# Replacements at a nanobody's interface with an ArnR1-like protein

A helical leucine, set among charged side chains, offered a hydrophobic foothold on the ArnR1-like winged helix-turn-helix domain-containing protein from Ignisphaera aggregans. The binder was a 120-residue nanobody. All structures and binding outcomes here were computed, not measured.

Target sequence: MNRKRNKLLIVMDILETLSRESIAPTRLAIHVNMPYDRLINILRELESKGLIKIVDGSHSRSVVLTDKGLKLLEELRRIKNILSEYGLL

Starting nanobody: DVQLVESGGGLVQPGGSLRLSCAASGDISSFHRMGWYRQAPGKQRELVATIFSRGSTYYADSVKGRFTISRDNAKNTVYLQMNSLRPEDTAVYYCNADVLRRGSGVENYWGQGTLVTVSS

Numbering runs sequentially along each chain, without an antibody scheme. The leucine, target L70, lay against the binder's framework L47 and CDR2 residues T50, F52 and Y58, while binder S56 hydrogen-bonded to nearby target D67. H32 in CDR1 and V106 in CDR3 covered the target's strands, and binder G103 bonded to target S58 in a loop. Each round was compared with the reference, the best design up to that point.

## Round 1: Y59H+G105Y

Y59H+G105Y was predicted to come out behind the reference. Binder Y59, in CDR2, had no steady contact, while G105, in CDR3, grazed target V55, D56, G57 and S60. The variant could not be placed confidently, perhaps because a ring crowded that close approach.

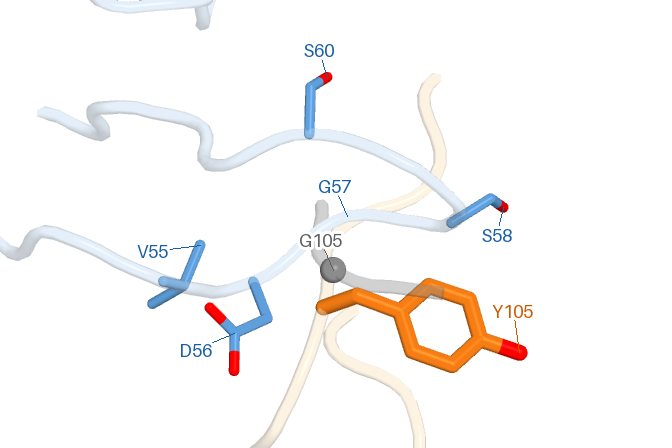
G105Y near target V55, D56, G57, S58 and S60, with the old residue gray, the new orange and the target blue. The close-ups each come from a single predicted structure, whose polar contacts are dashed; only those that persist from model to model count as bonds in the text.

## Round 2: R102S+G105N

Modelled binding after R102S+G105N was worse than that of the reference, with no reliable pose. Binder R102, in CDR3, had no lasting partner, so suspicion fell on losing G105, whose flexibility may have suited the target loop opposite.

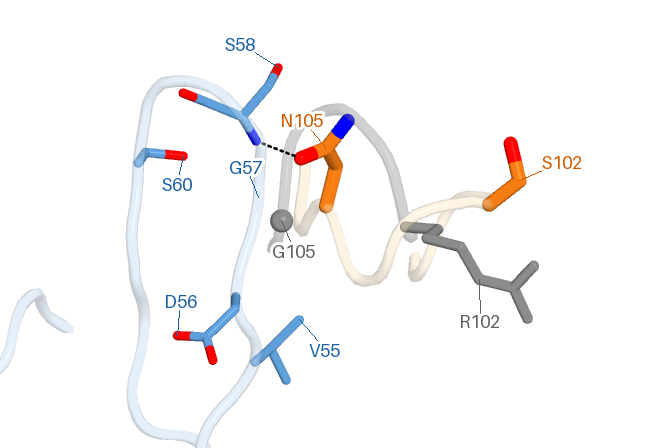
G105N and R102S beside target V55, D56, G57, S58 and S60.

## Round 3: F52I+G105V

F52I+G105V was computed to reduce affinity. Binder F52 had rested on target T66, D67 and L70, and the variant found no convincing position. Both new side chains branch close to the backbone, and either could have strained its loop.

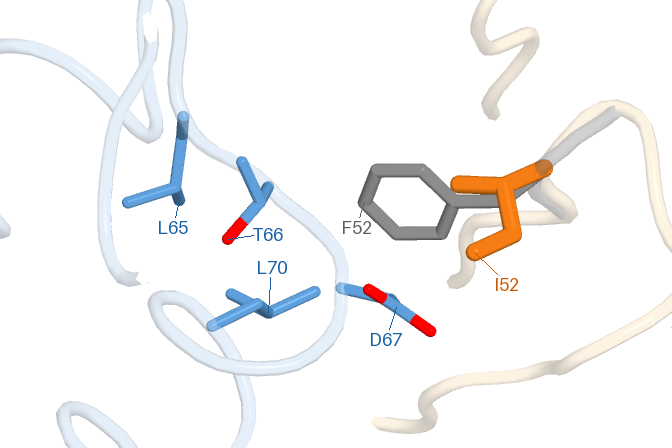
F52I laid onto the earlier pose, with target L65, T66, D67 and L70.

## Round 4: Y59K+G105V

With Y59K+G105V, the nanobody ranked below the reference in predicted binding, and its placement was uncertain. Since binder Y59 had no steady partner, a valine crowding target V55 to G57 was the simpler, though unproven, explanation.

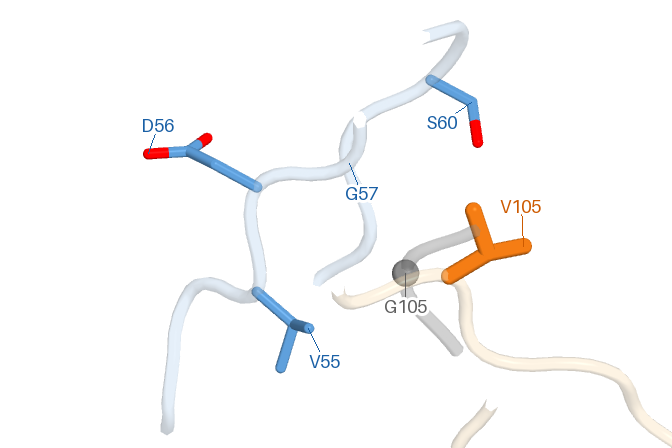
G105V facing target V55, D56, G57 and S60.

## Round 5: F52Y+G105L

For F52Y+G105L, the computed call was unfavorable. The pair added a hydroxyl near target D67 and bulk near target G57, and no trustworthy complex emerged. Every replacement of binder G105 had now lost ground, always alongside another change.

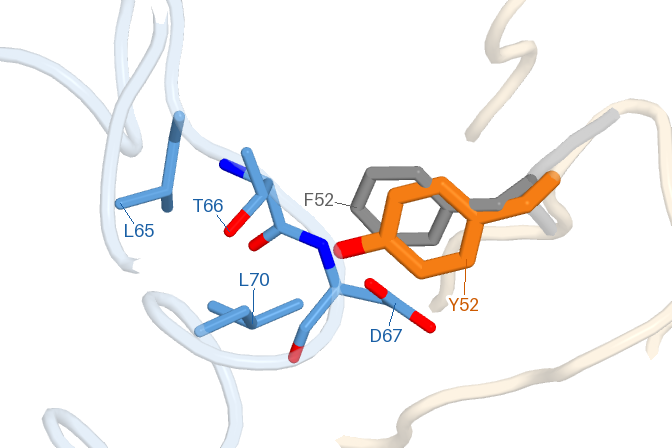
F52Y superimposed on the earlier pose, near target L65, T66, D67 and L70.

## Round 6: Y59I+V106Q

Y59I+V106Q was expected to trail the reference. Binder V106 had nestled among target S22, V55, S62 and V64. Glutamine is longer and polar, plausibly a poor partner for those valines, but there was no dependable pose to confirm it.

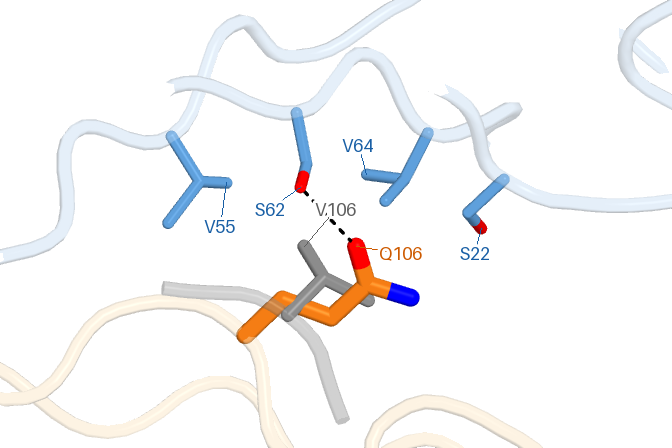
V106Q among target S22, V55, S62 and V64.

## Round 7: F52S+Y59G

Predicted binding after F52S+Y59G was poorer than the reference's, and the complex was unresolved. Serine probably could not cover target L70 as binder F52 had, and glycine at 59 may have loosened the strand supporting CDR2.

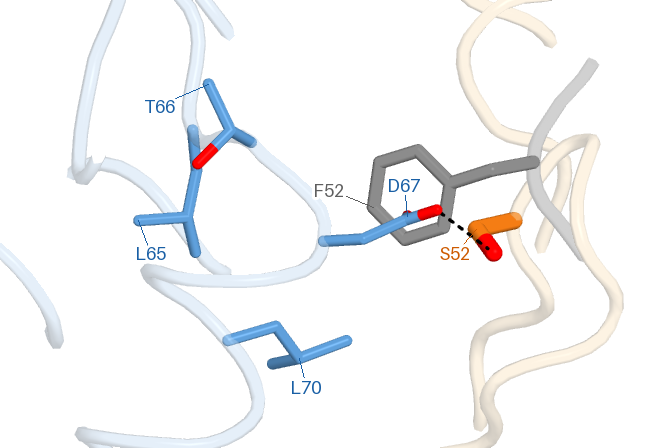
F52S opposite target L65, T66, D67 and L70.

## Round 8: L100R+S104Q

L100R+S104Q lowered the modelled affinity. In CDR3, L100 had only brushed target K53 and V55, and S104 target G57. Arginine may have been repelled by the lysine, but such light contacts hardly explained why the pose became uncertain.

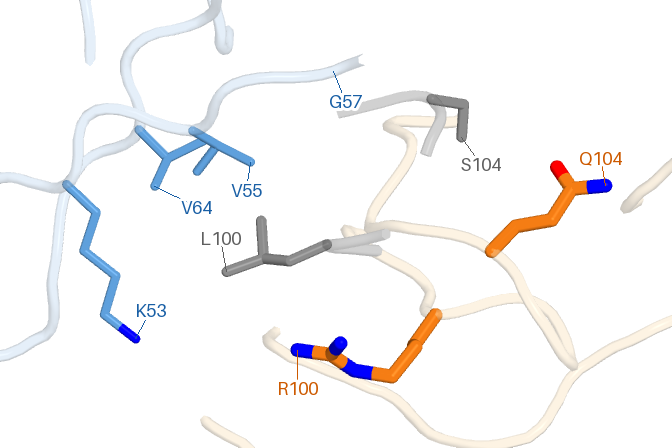
L100R and S104Q laid onto the earlier pose, with target K53, V55, G57 and V64.

## Round 9: S56M+L100H

With S56M+L100H, the nanobody was predicted to rank below the reference, which was still the starting design. No clear pose formed. Methionine lacks the hydroxyl that binder S56 offered target D67, probably a greater loss than the glancing contacts of binder L100.

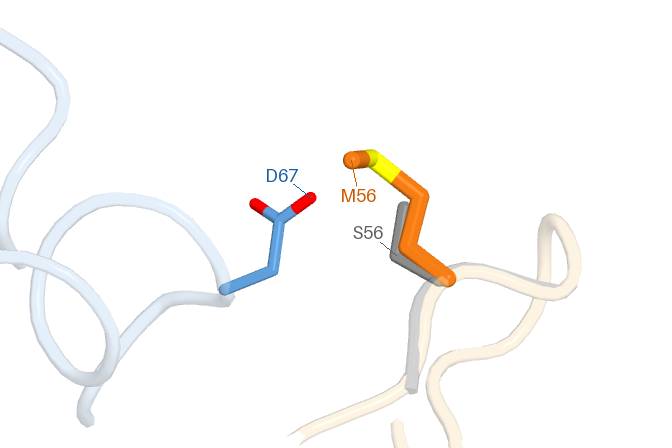
S56M overlaid on the earlier pose beside target D67.

## Round 10: H32N+F52L

The computed verdict on H32N+F52L was strongly favorable, and this variant became the reference. Like the histidine, binder N32 lay against target V64 and hydrogen-bonded to the L65 backbone. Binder L52 kept the ring's contacts with target T66, D67 and L70.

The difference appeared next door, where the backbones of binder R54, G55 and S56 gained hydrogen bonds to target D67. The smaller leucine may have let CDR2 settle around that carboxylate, although neither replacement was tested alone.

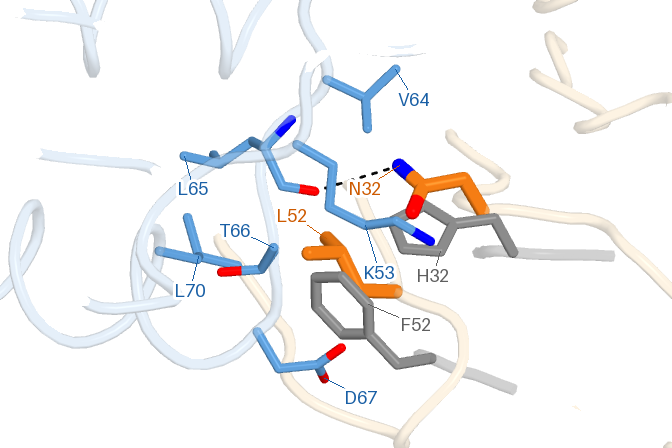
F52L and H32N with target V64, L65, T66, D67 and L70.

## Round 11: N32D+R54Y

N32D+R54Y was predicted to fall far behind the new reference. Aspartate put a charge where binder N32 had met target V64 and the L65 backbone, while tyrosine removed a positive charge beside target D67. Either might explain the absence of a credible pose.

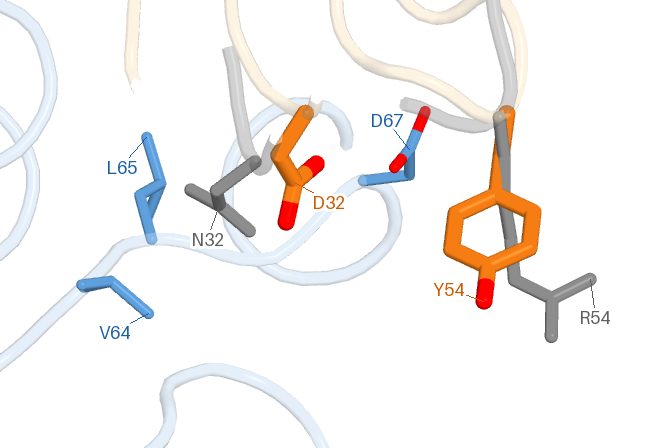
N32D and R54Y laid onto the earlier pose, with target V64, L65 and D67.

## Round 12: R54S+D98L

Computed binding after R54S+D98L was far worse than the reference's, with no settled placement. Binder R54 had leaned on target D67, and D98, in CDR3, had hydrogen-bonded to target S22. Serine could in principle keep the backbone bond from position 54, but leucine could not reproduce the aspartate's bond.

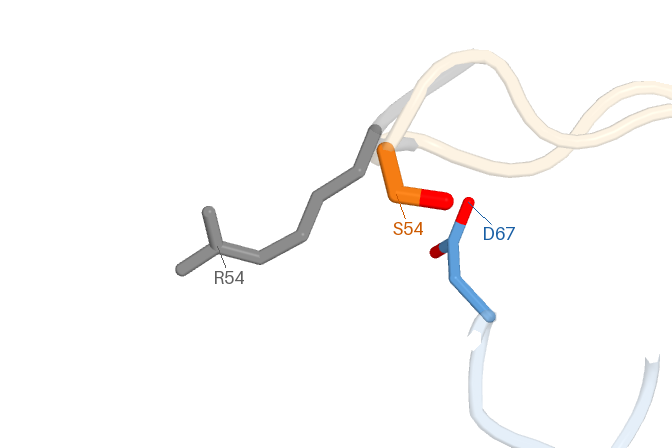
R54S superimposed on the earlier pose next to target D67.

## Round 13: L100V+G103S

L100V+G103S was about neutral for predicted affinity and was not carried forward. Binder V100 sat more firmly on target V55, S103 kept the backbone bonds to target S58, and the backbone of binder S104 gained one to target S60. Bonds made by the main chain can survive a side-chain change, which may explain the tolerance.

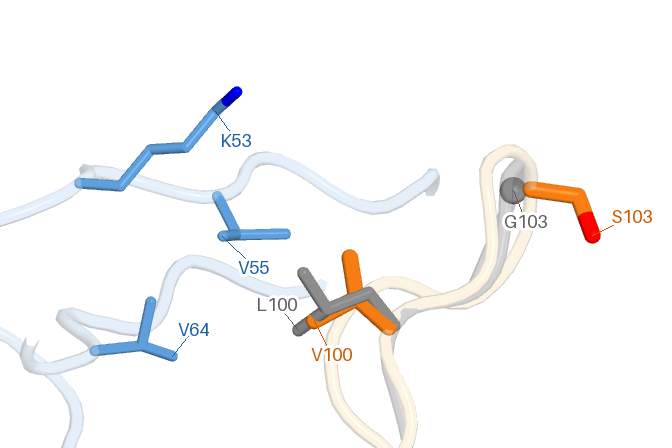
G103S and L100V with target K53, V55 and V64.

## Round 14: N32R+S56N

With N32R+S56N, modelled binding ranked far below the reference, and the docking was unreliable. Arginine may have been too long for the place against target V64 and L65. Asparagine at binder 56 may also have disturbed the serine's close fit around target D67.

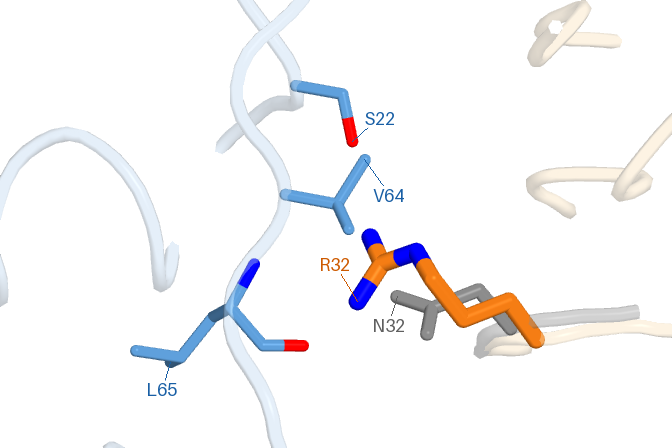
N32R overlaid on the earlier pose, near target S22, V64 and L65.

## Round 15: Y58D+V106L

The prediction for Y58D+V106L was strongly unfavorable, with no well-defined complex. Binder Y58 had spanned target S19, L70, L73, E74 and R77, hydrogen-bonding to the arginine. Aspartate may have been repelled by target E74, while leucine at binder 106 may have crowded target V55 and S62.

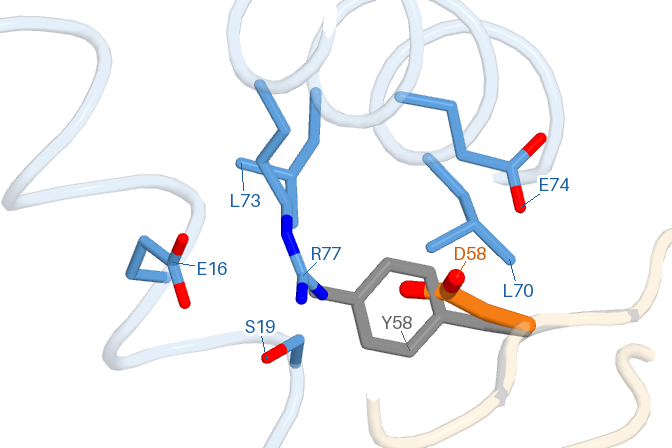
Y58D laid onto the earlier pose, with target E16, S19, L70, L73, E74 and R77.

## Round 16: N32H+L52Y

N32H+L52Y was expected to finish behind the reference. Binder H32 kept the contacts with target V64 and L65. Binder Y52 still touched target D67 and L70 but traded T66 for L65. Farther away, binder Y58 left target E74, and framework D61 lost its salt bridge to target R77, suggesting that the ring shifted the nanobody.

This variant differed from that of round 5 only in retaining G105, yet it held a pose, which implicated G105L in the earlier loss.

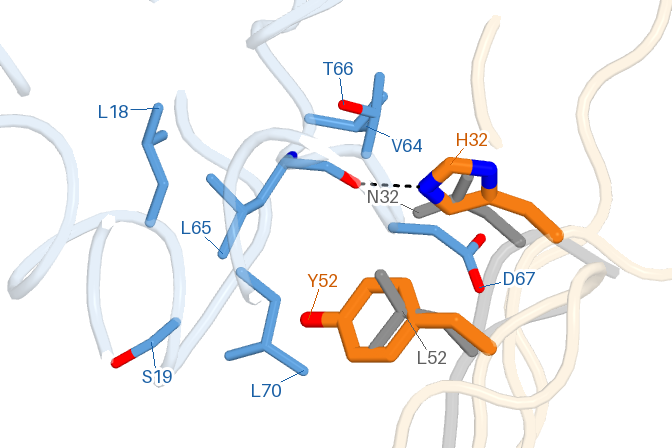
L52Y and N32H with target V64, L65, T66, D67 and L70.

## Round 17: R33S+S53N

Predicted binding after R33S+S53N was far weaker than the reference's, and no pose was secure. Binder R33, in CDR1, had hydrogen-bonded to the backbone of target R20, probably beyond a serine's reach. Binder S53 had only skimmed target D67, though enlarging it could have disturbed CDR2.

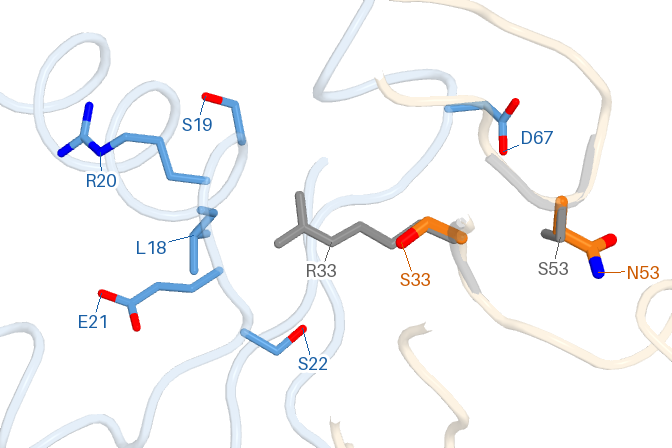
R33S and S53N superimposed on the earlier pose, with target L18 to S22 and D67.

## Round 18: N32H+Y58N

N32H+Y58N greatly enhanced computed affinity and became the reference. Binder H32 made the same contacts as the asparagine. Binder N58 still touched target L70 and bonded to R77, and it added a hydrogen bond to the target's S19 backbone.

A compact, neutral amide may suit this polar edge better than a ring or an acid. The contacts did not fully explain so large a gain, however, since binder L52 left target T66, and binder R54 and G55 lost their backbone bonds to target D67.

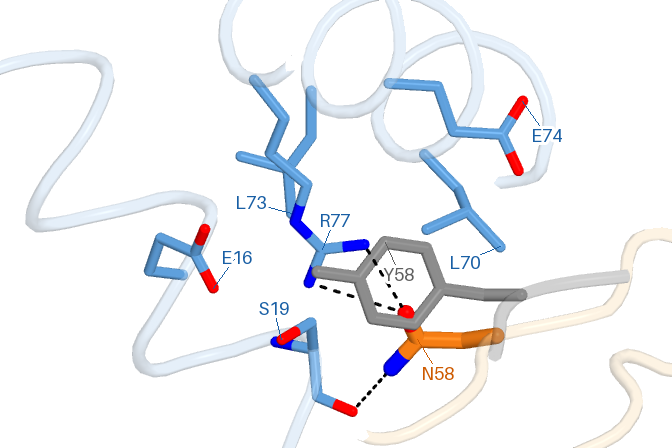
Y58N among target E16, S19, L70, L73, E74 and R77.

## The final design: F52L+Y58N

The round 18 design was the best overall, with a confident modelled interface and far better predicted binding than the start. Position 32 had returned to histidine, leaving F52L+Y58N as the net change.

Final nanobody: DVQLVESGGGLVQPGGSLRLSCAASGDISSFHRMGWYRQAPGKQRELVATILSRGSTNYADSVKGRFTISRDNAKNTVYLQMNSLRPEDTAVYYCNADVLRRGSGVENYWGQGTLVTVSS

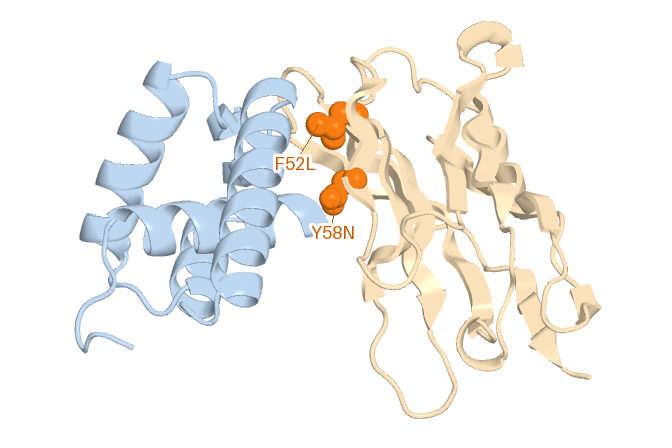
The final complex, with the target pale blue, the binder pale orange and side chains that differ from the start as orange spheres.

## What this target wants from a binder

The predictions favored a CDR2 fitted closely around target D67 and L70, with leucine at binder 52, a small hydroxyl at 56, R54 against the aspartate, and a neutral amide at 58 bridging target S19 and R77. In CDR1, they favored histidine or asparagine at 32 and a long donor at 33, both bonding to target backbone. In CDR3, the preferred designs kept D98 for target S22, the backbone of 103 for target S58, glycine at 105, and a compact hydrophobe at 106 for target V55.

The predictions disfavored designs with larger residues at binder 105 or 106, a charge at 32, an acid at 58, or replacements of R33, R54, S56 or D98. Isoleucine, serine and tyrosine at 52 also appeared only in losing designs. Because replacements came in pairs, most of these preferences remained inferences.